Mutations of a helical minibinder against a bacterial FkbM methyltransferase domain protein

The surface covered by the binder was formed by several helices and neighbouring loops of a bacterial methyltransferase FkbM domain-containing protein, and presented mostly aliphatic and aromatic side chains. All structures and binding outcomes described here were computed, and none was measured.

Target sequence: MGGRLRGRWWLPASRGKILRILGGSYEPEQTRLFQEHVRPGDTVLDVGAHVGYYTVLSAVLAGERGAVWAFEPNPANARFLRRHAEINGLGQVRVTEAAVSDANGTARFGFGRGSGTGRLAAGGEVEVRTLRLDDFCAGHGIAPAAVKIDVEGAEDAVLEGAREVLARHRPIVFLSTHGEEVHRACLAFMEGAGYACAPILGDDVHTTSELFCTPVAR

Starting binder, 65 residues: MTDEEKIKKMLKIFDELAKNSDPKLRKFVLKNKKEFEKLVKEGISIDLLIIFFSLFLDIFKILSQ

Co-folded model of the target and the binder:
């Protein structure tokens, strides 16, 4: 696909110059891994999508024939995410306002102040839907090629509810962990599921919070 | 730099990219600038504005390849 260098894109030689002036991309190491591993036509799950950085990035990479399923329980974040997808014309994005967990149902979540939308939310707990990826994917006929998991300390519960998704579809997993105990549980889980995890940042899988996990043959 | 100075810098970059892009890429740039301006007006935090802008630049780079 080298066609844009043939005349109409005035920037091909200078495209990196603007980025260097700005001091670089948001989370450049993980962004680069997405660009390497998310391919046209892929289905991607963005668990804990927040304001949709990786949802929108994945949708652009997967293209119109792919799909991105985003899960974000905070309504303000989900609204921002939907706006992001809309402005970019990304009809392949689907947003579910739910927390991914080890059980279908409801749970109480504290979103607190600093929900990330610039509005202060009243402190306290709200009731949110919970769902298991295994049931959701089976119900929607979803076969993901990649799963991004970035929830606040519930990553082991997300994985527990995704055993069949991981076993059946063998997606690559971008896994952010929050807390030493959850991190250890997640590493043990991924090893038992036949995955190899590597640090995205740093050199030690046991001390990083950002993991790139790939399936290995069993 | 103050938040307002960061916002002015990002707006200037939108304008420069729009001026120097083919019509299709220019439309993408102007659409994102318009949404960025709405987010500023709504009082969205500088951290989220930077995330929005960073994603825009990453997509711009992909589309310009």
């Amino acid at each position: 696909m080298g066609g844009r260098l043939r005349g109409r894109w005035w920037l091909p030689a200078s495209r990196g110059k603007i980025l260097r002036i700005l001091g670089g991309s948001y989370e450049p190491e993980q962004t680069r891994l997405f660009q390497e591993h998310v391919r046209p036509g892929d289905t991607v799950l963005d668990v804990g999508a927040h304001v949709g950085y990786y949802t929108v990035l994945s949708a652009v990479l997967a293209g119109e024939r792919g799909a991105v399923w985003a899960f974000e329980p905070n309504p303000a974040n989900a609204r921002f995410l939907r706006r992001h997808a809309e402005i970019n014309g990304l009809g392949q994005v689907r947003v579910t306002e739910a927390a991914v967990s080890d059980a279908n149902g409801t749970a109480r979540f504290g979103f607190g102040r600093g929900s990330g939308t610039g509005r202060l939310a009243a402190g306290g707990e709200v009731e949110v839907r919970t769902l298991r990826l295994d049931d959701f994917c089976a119900g929607h006929g979803i076969a993901p090629a990649a799963v991004k998991i970035d929830v606040e300390g519930a990553e082991d519960a997300v994985l527990e509810g995704a055993r069949e998704v991981l076993a059946r579809h063998r997606p690559i997993v971008f896994l952010s962990t929050h807390g030493e105990e959850v991190h250890r549980a997640c590493l043990a889980f991924m090893e038992g599921a036949g995955y190899a995890c590597a640090p995205i940042l740093g050199d030690d899988v046991h001390t990083t919070s950002e993991l790139f996990c790939t399936p290995v043959a069993r | 730099m103050t938040d307002e100075e960061k916002i002015k810098k990002m707006l200037k970059i939108f304008d420069e990219l729009a001026k120097n892009s083919d019509p299709k890429l220019r439309k993408f740039v102007l659409k994102n600038k318009k949404e960025f301006e709405k987010l500023v007006k709504e009082g969205i935090s500088i951290d989220l504005l930077i995330i929005f802008f960073s994603l825009f630049l990453d997509i711009f780079k992909i589309l310009s390849q």

In the starting model, binder helix 3 lay across target residues including Tyr26, Tyr53, Val60 and His84, while helix 2 met target Phe80, Arg83 and Ile87. All mutations were in the binder. Each mutant was built from and compared with the baseline, meaning the best design up to that point.

(1) With Ser45→Pro in place, the baseline was predicted to be much the better binder. Ser45, in the loop before helix 3, had no persistent target contact, and the mutant could not be placed reliably on the target. Proline restricts the backbone and lacks an amide hydrogen, so it may have disturbed the entry into that helix.

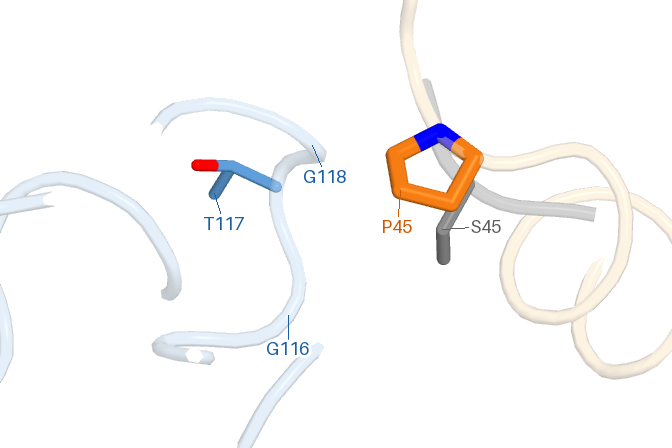
Ser45→Pro is overlaid on the baseline pose near target Gly116, Thr117 and Gly118, with the old side chain gray, the new one orange and target residues blue. These views use one predicted model apiece and draw its polar contacts as dashes; a bond that most other predictions lack is treated as absent in the text.

(2) Bearing Glu35→Asp and Ser45→Tyr, the binder was expected to bind far less strongly. Glu35 in helix 2 had formed a salt bridge with target Arg83 and rested against target Ile87, whereas loop residue Ser45 had no steady partner. No dependable pose emerged. The shorter aspartate may have reached the arginine poorly, but the bulky tyrosine could also have been responsible.

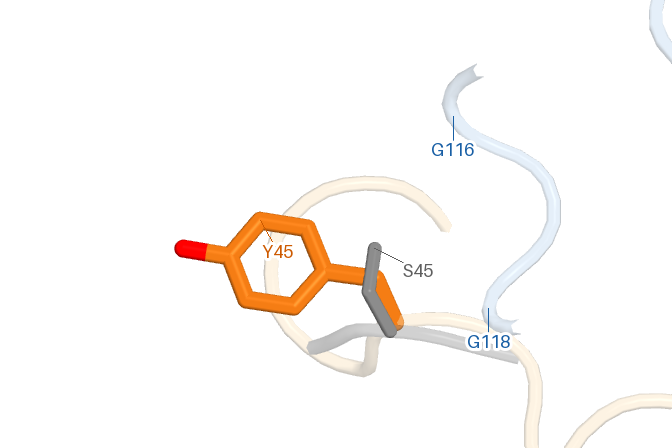
Ser45→Tyr is superimposed on the baseline pose beside target Gly116 and Gly118.

(3) Leu17→Arg with Phe52→Lys rendered the binder far less potent in predicted binding. Leu17 in helix 1 had only grazed target Trp10 and Leu11, while Phe52 in helix 3 had lain against target His84. The mutant's placement was uncertain. Both mutations replaced nonpolar groups with charges, which are costly to bury and plausibly suited these sites poorly.

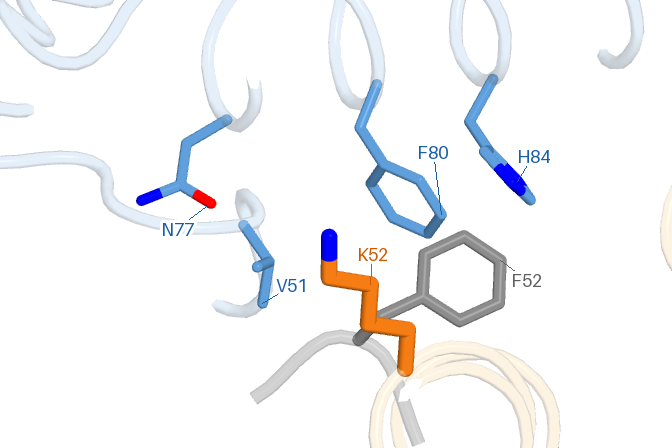
Phe52→Lys is shown with target Val51, Asn77, Phe80 and His84.

(4) Once Leu55→Met and Gln65→Glu were introduced, the baseline remained by far the stronger modelled binder. Leu55 in helix 3 had nestled among target Tyr53, Val56, Leu57 and His84, and the terminal Gln65 had no lasting contact. The mutant had no well-defined pose. Flexible methionine may have fitted that pocket less well than branched leucine, although its effect was not isolated.

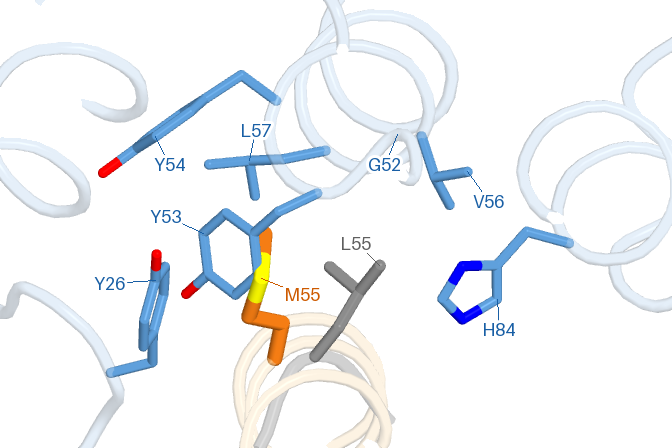
Leu55→Met is overlaid on the baseline pose among target Tyr53, Val56, Leu57 and His84.

(5) Carrying Glu35→Ala and Lys38→Phe, the binder was computed to bind much more weakly. Both sites in helix 2 had faced target Arg83, Glu35 as a salt-bridge partner and Lys38 as a nearby like charge. No reliable complex was obtained. Any relief from removing the lysine was apparently outweighed, perhaps by loss of the acid or by the added ring.

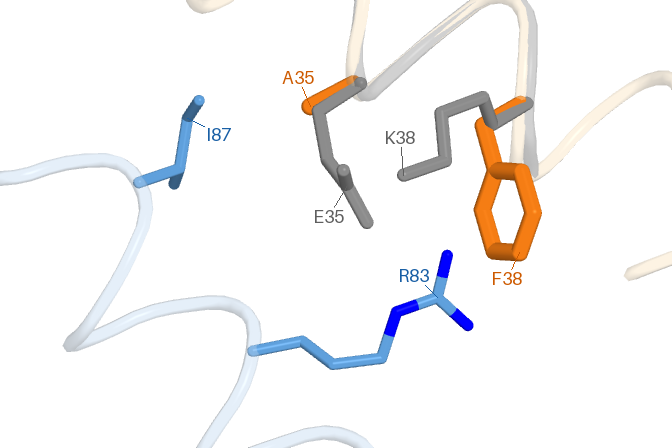
Glu35→Ala and Lys38→Phe are laid onto the baseline pose with target Arg83 and Ile87.

(6) Glu42→His with Ile44→His made the binder far less potent by prediction. Glu42 in helix 2 had also paired with target Arg83, and Ile44 in the following loop had brushed target Phe80. The mutant's binding mode was unresolved. Histidine cannot supply a negative charge, which offered a likely, though unisolated, explanation.

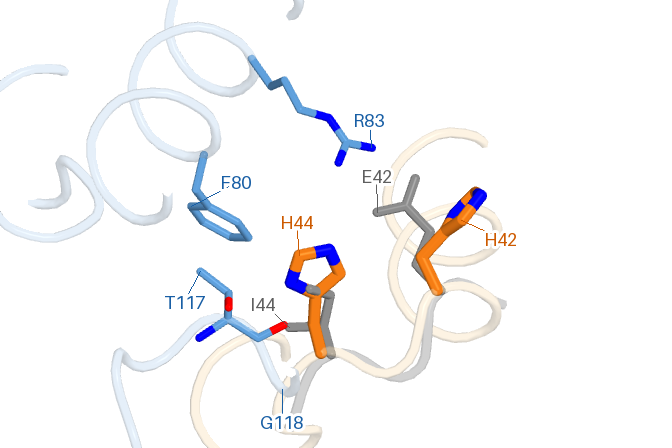
Glu42→His and Ile44→His are overlaid on the baseline pose near target Phe80 and Arg83.

(7) After Leu39→Arg, the baseline was expected to be the better binder by a wide margin. Leu39 in helix 2 had packed against target Phe80, and the arginine mutant could not be positioned with confidence. This single mutation suggested a need for a nonpolar side chain there, and a positive charge may also have been repelled by target Arg83.

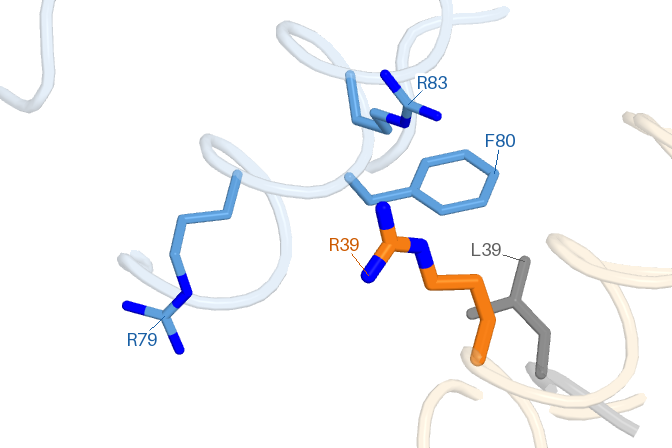
Leu39→Arg is shown with target Arg79, Phe80 and Arg83.

(8) Bearing Gln65→Tyr, the binder was predicted to bind far less strongly. The C-terminal glutamine had held no steady target contact, yet the mutant lacked a trustworthy pose. The contacts did not explain this result.

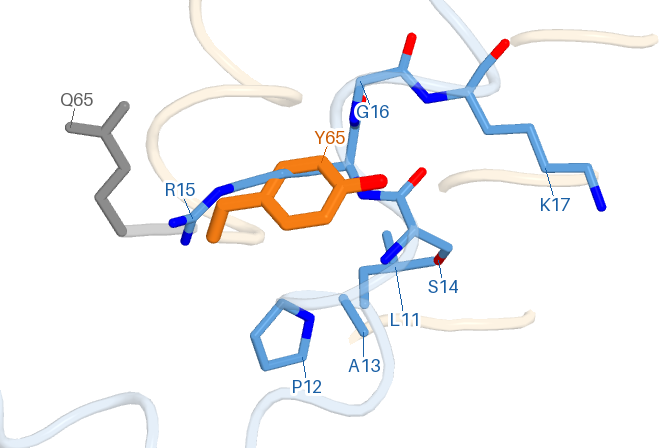
Gln65→Tyr is superimposed on the baseline pose beside target residues Leu11 through Lys17.

(9) Ser54→Glu with Ile62→Leu left the binder much less potent in computed binding. In helix 3, Ser54 had sat against target Tyr26 and Ile62 against target Val60. The mutant found no clear placement. A larger, charged residue may have crowded the tyrosine, though the altered branching at position 62 could have contributed.

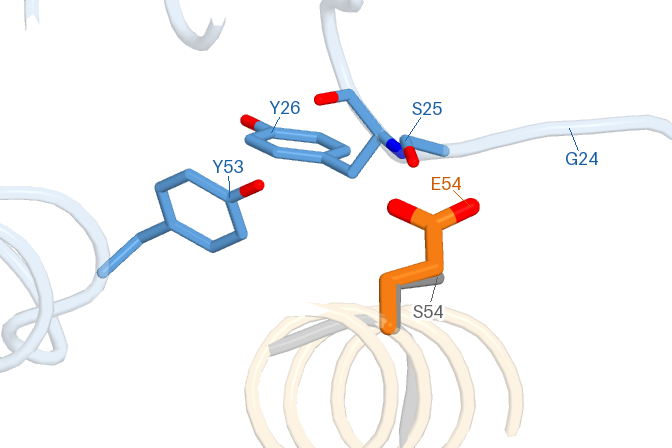
Ser54→Glu is overlaid on the baseline pose with target Gly24, Ser25, Tyr26 and Tyr53.

(10) When Asn20→Ser was made, the baseline stayed far ahead in predicted binding. Asn20 in helix 1 had no regular partner on the target, and the mutant's pose was uncertain. No lost contact accounted for so large an effect from exchanging small polar residues.

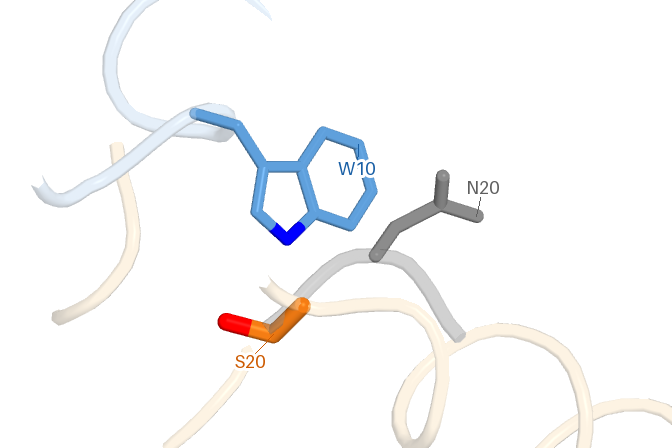
Asn20→Ser is laid onto the baseline pose near target Trp10.

(11) With Leu57→Phe and Gln65→Met, the binder was modelled as binding much less tightly. Binder Leu57 in helix 3 had leaned on target Leu19, while Gln65 had been unengaged, and no credible pose was found for the mutant. The ring may have been too bulky, but mutant 8 had shown that changing position 65 could be costly by itself.

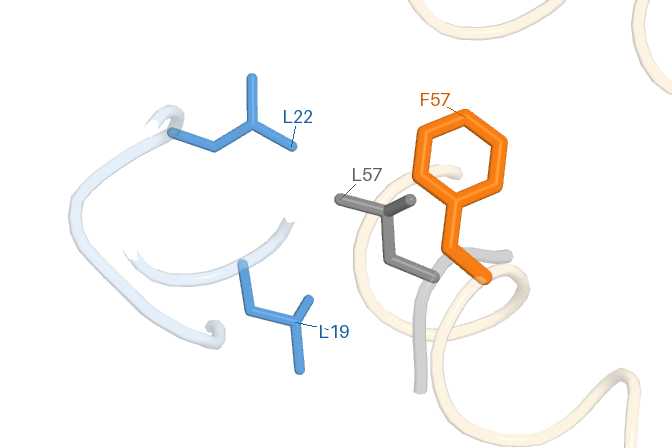
Leu57→Phe is overlaid on the baseline pose beside target Leu19 and Leu22.

(12) Asp22→Arg with Phe52→Ile rendered the binder far less potent in the prediction. Loop residue Asp22 had lightly touched target Arg8, and Phe52 had met target His84. The mutant could not be placed securely. Charge reversal near an arginine and loss of the aromatic ring were both plausible causes, the latter being shared with mutant 3.

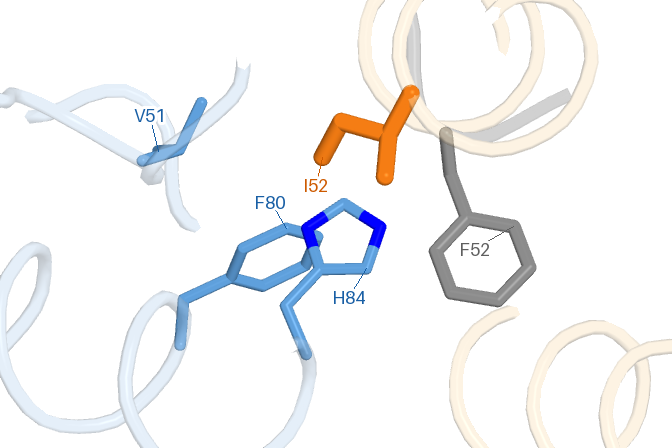
Phe52→Ile is superimposed on the baseline pose with target Val51, Phe80 and His84.

(13) With Asp58→Thr and Lys61→Glu in place, the baseline was outperformed in predicted binding. In helix 3, Asp58 had hydrogen-bonded to target Ser25 and Tyr53, and Lys61 had no steady contact. The pose shifted, with Thr58 keeping the bond to target Tyr53 and Glu61 forming a salt bridge with target Arg15. The new charge pair may have helped, as may a neutral residue that is easier to bury at position 58. Both mutations were carried into the new baseline.

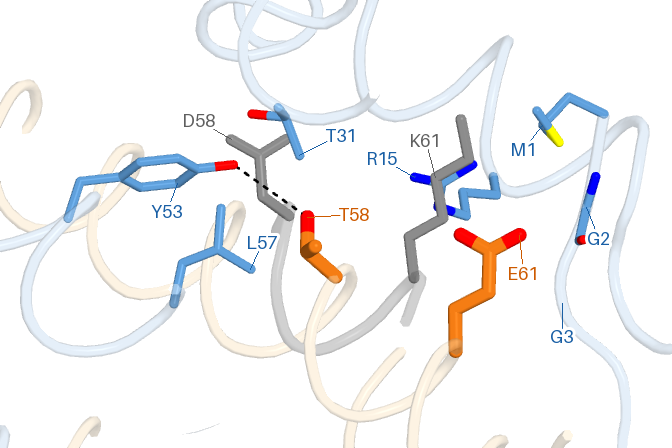
Asp58→Thr and Lys61→Glu are shown with target Gly3, Arg15, Thr31, Tyr53 and Leu57.

(14) Bearing Met10→Thr and Leu39→Lys, the binder was expected to bind far less strongly. Met10 in helix 1 had covered target Leu22, whereas Thr10 made no lasting contact. The pose moved, and position 39 exchanged its packing against target Phe80 for a hydrogen bond to the backbone of target Gly23. Binder Lys31 lost its bond to the backbone of target Ile87, and binder Glu42 its salt bridge with target Arg83. As in mutant 7, a positive charge seemed ill suited to position 39, although Thr10 may have shared the cost.

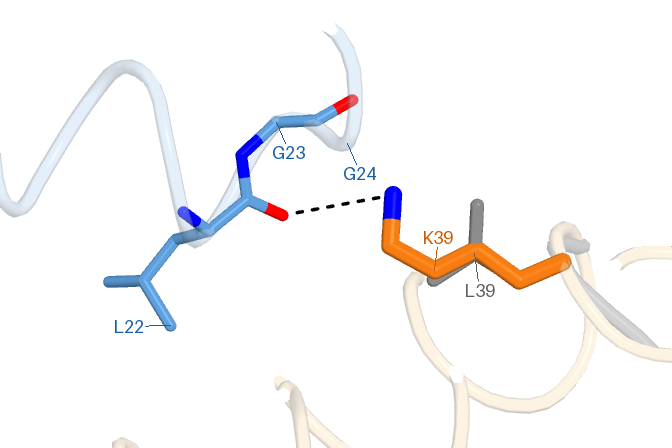
Leu39→Lys is shown near target Leu22, Gly23 and Gly24, with the earlier binder laid onto the mutant's pose.

(15) Leu63→Tyr made the binder more potent in computed binding. Leu63, near the end of helix 3, had not engaged the target steadily, but the tyrosine packed against target Val60. Binder Thr58 also gained a hydrogen bond to target Arg15. The longer aromatic side chain probably reached nonpolar surface that leucine could not. This mutant became the baseline, retaining Thr58 and Glu61.

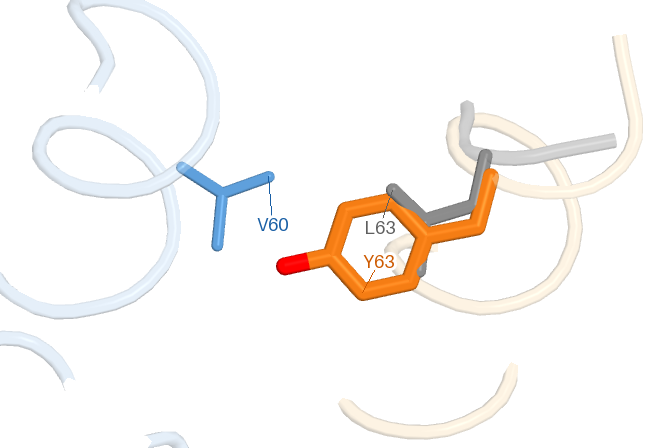
Leu63→Tyr is shown beside target Val60.

(16) After Ile51→Thr, the baseline remained the better predicted binder. Ile51 in helix 3 had pressed against target Tyr26 and Tyr53, while threonine only skimmed target Val51 and Tyr53. Binder Glu35 lost its salt bridge with target Arg83, and binder Leu55 its contact with target His84. New packing of binder Lys9, Leu39 and Glu61 against target Leu22, Arg83 and Pro12, respectively, did not compensate. The two tyrosines appeared to favor a larger, nonpolar partner.

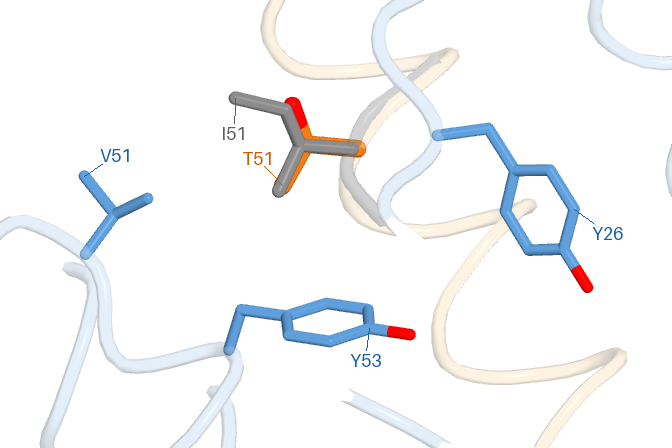
Ile51→Thr is shown among target Tyr26, Val51 and Tyr53.

(17) Carrying Glu16→Phe and Ser54→Ala, the binder was modelled as binding less strongly. Glu16 in helix 1 had no stable contact, and its replacement lay against target Trp10. Position 54 touched target Leu19 as either serine or alanine. The contacts therefore did not explain the decline, and added aromatic packing was no guarantee of a better design.

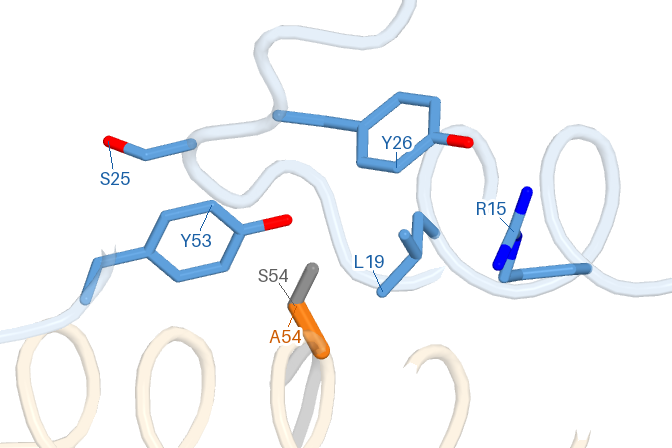
Ser54→Ala is shown with target Arg15, Leu19, Ser25, Tyr26 and Tyr53.

(18) Glu42→Ala with Ile44→Met rendered the binder far less potent in predicted binding. Alanine gave up the salt bridge with target Arg83. Met44 packed against target Phe80, which isoleucine had only brushed, and binder Leu57 gained contact with target Leu19. Together with mutant 6, this suggested that the charge pair mattered more than extra packing, although both mutants also changed position 44.

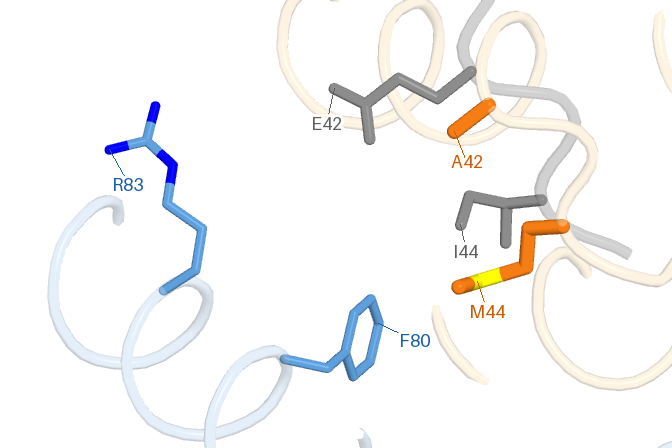
Glu42→Ala and Ile44→Met are shown with target Phe80 and Arg83.

The best design overall was mutant 15, which carried Asp58→Thr, Lys61→Glu and Leu63→Tyr. It was predicted to bind far better than the starting design, and its interface was modelled with confidence.

Final binder: MTDEEKIKKMLKIFDELAKNSDPKLRKFVLKNKKEFEKLVKEGISIDLLIIFFSLFLTIFEIYSQ

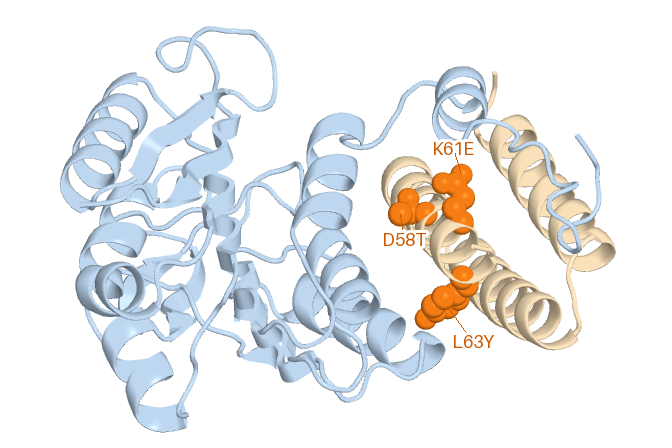
The whole final complex is shown with the target pale blue, the binder pale orange and the side chains that differ from the start as orange spheres.

The predictions favored a largely nonpolar face on binder helix 3. It placed Leu48 against target Val51, Ile51 against target Tyr26 and Tyr53, aromatic Phe52 against target His84 and Ile87, and Leu55 among target Tyr53, Val56, Leu57 and His84. Binder Ile59, Ile62 and Tyr63 gathered around target Val60. Single mutations supported isoleucine over threonine at position 51 and tyrosine over leucine at position 63. Helix 1 added Met10, Ile13 and Leu17 against target Leu22, Ile18 and Trp10, respectively.

On binder helix 2, the predictions favored nonpolar Leu39 against target Phe80, flanked by acids at positions 35 and 42 for target Arg83. Binder Thr58 and Glu61 were favored as a pair near target Arg15. The final model showed the threonine's hydrogen bond to that arginine, but the Glu61 salt bridge was not among its main contacts.

The predictions disfavored a positive charge at binder position 39 and, with less certainty because the mutations came in pairs, replacing either glutamate facing target Arg83 or removing the ring at position 52. Serine at position 20, proline at 45 and tyrosine at 65 were also strongly disfavored in the starting design, so a lack of steady target contact did not make a position safe to change.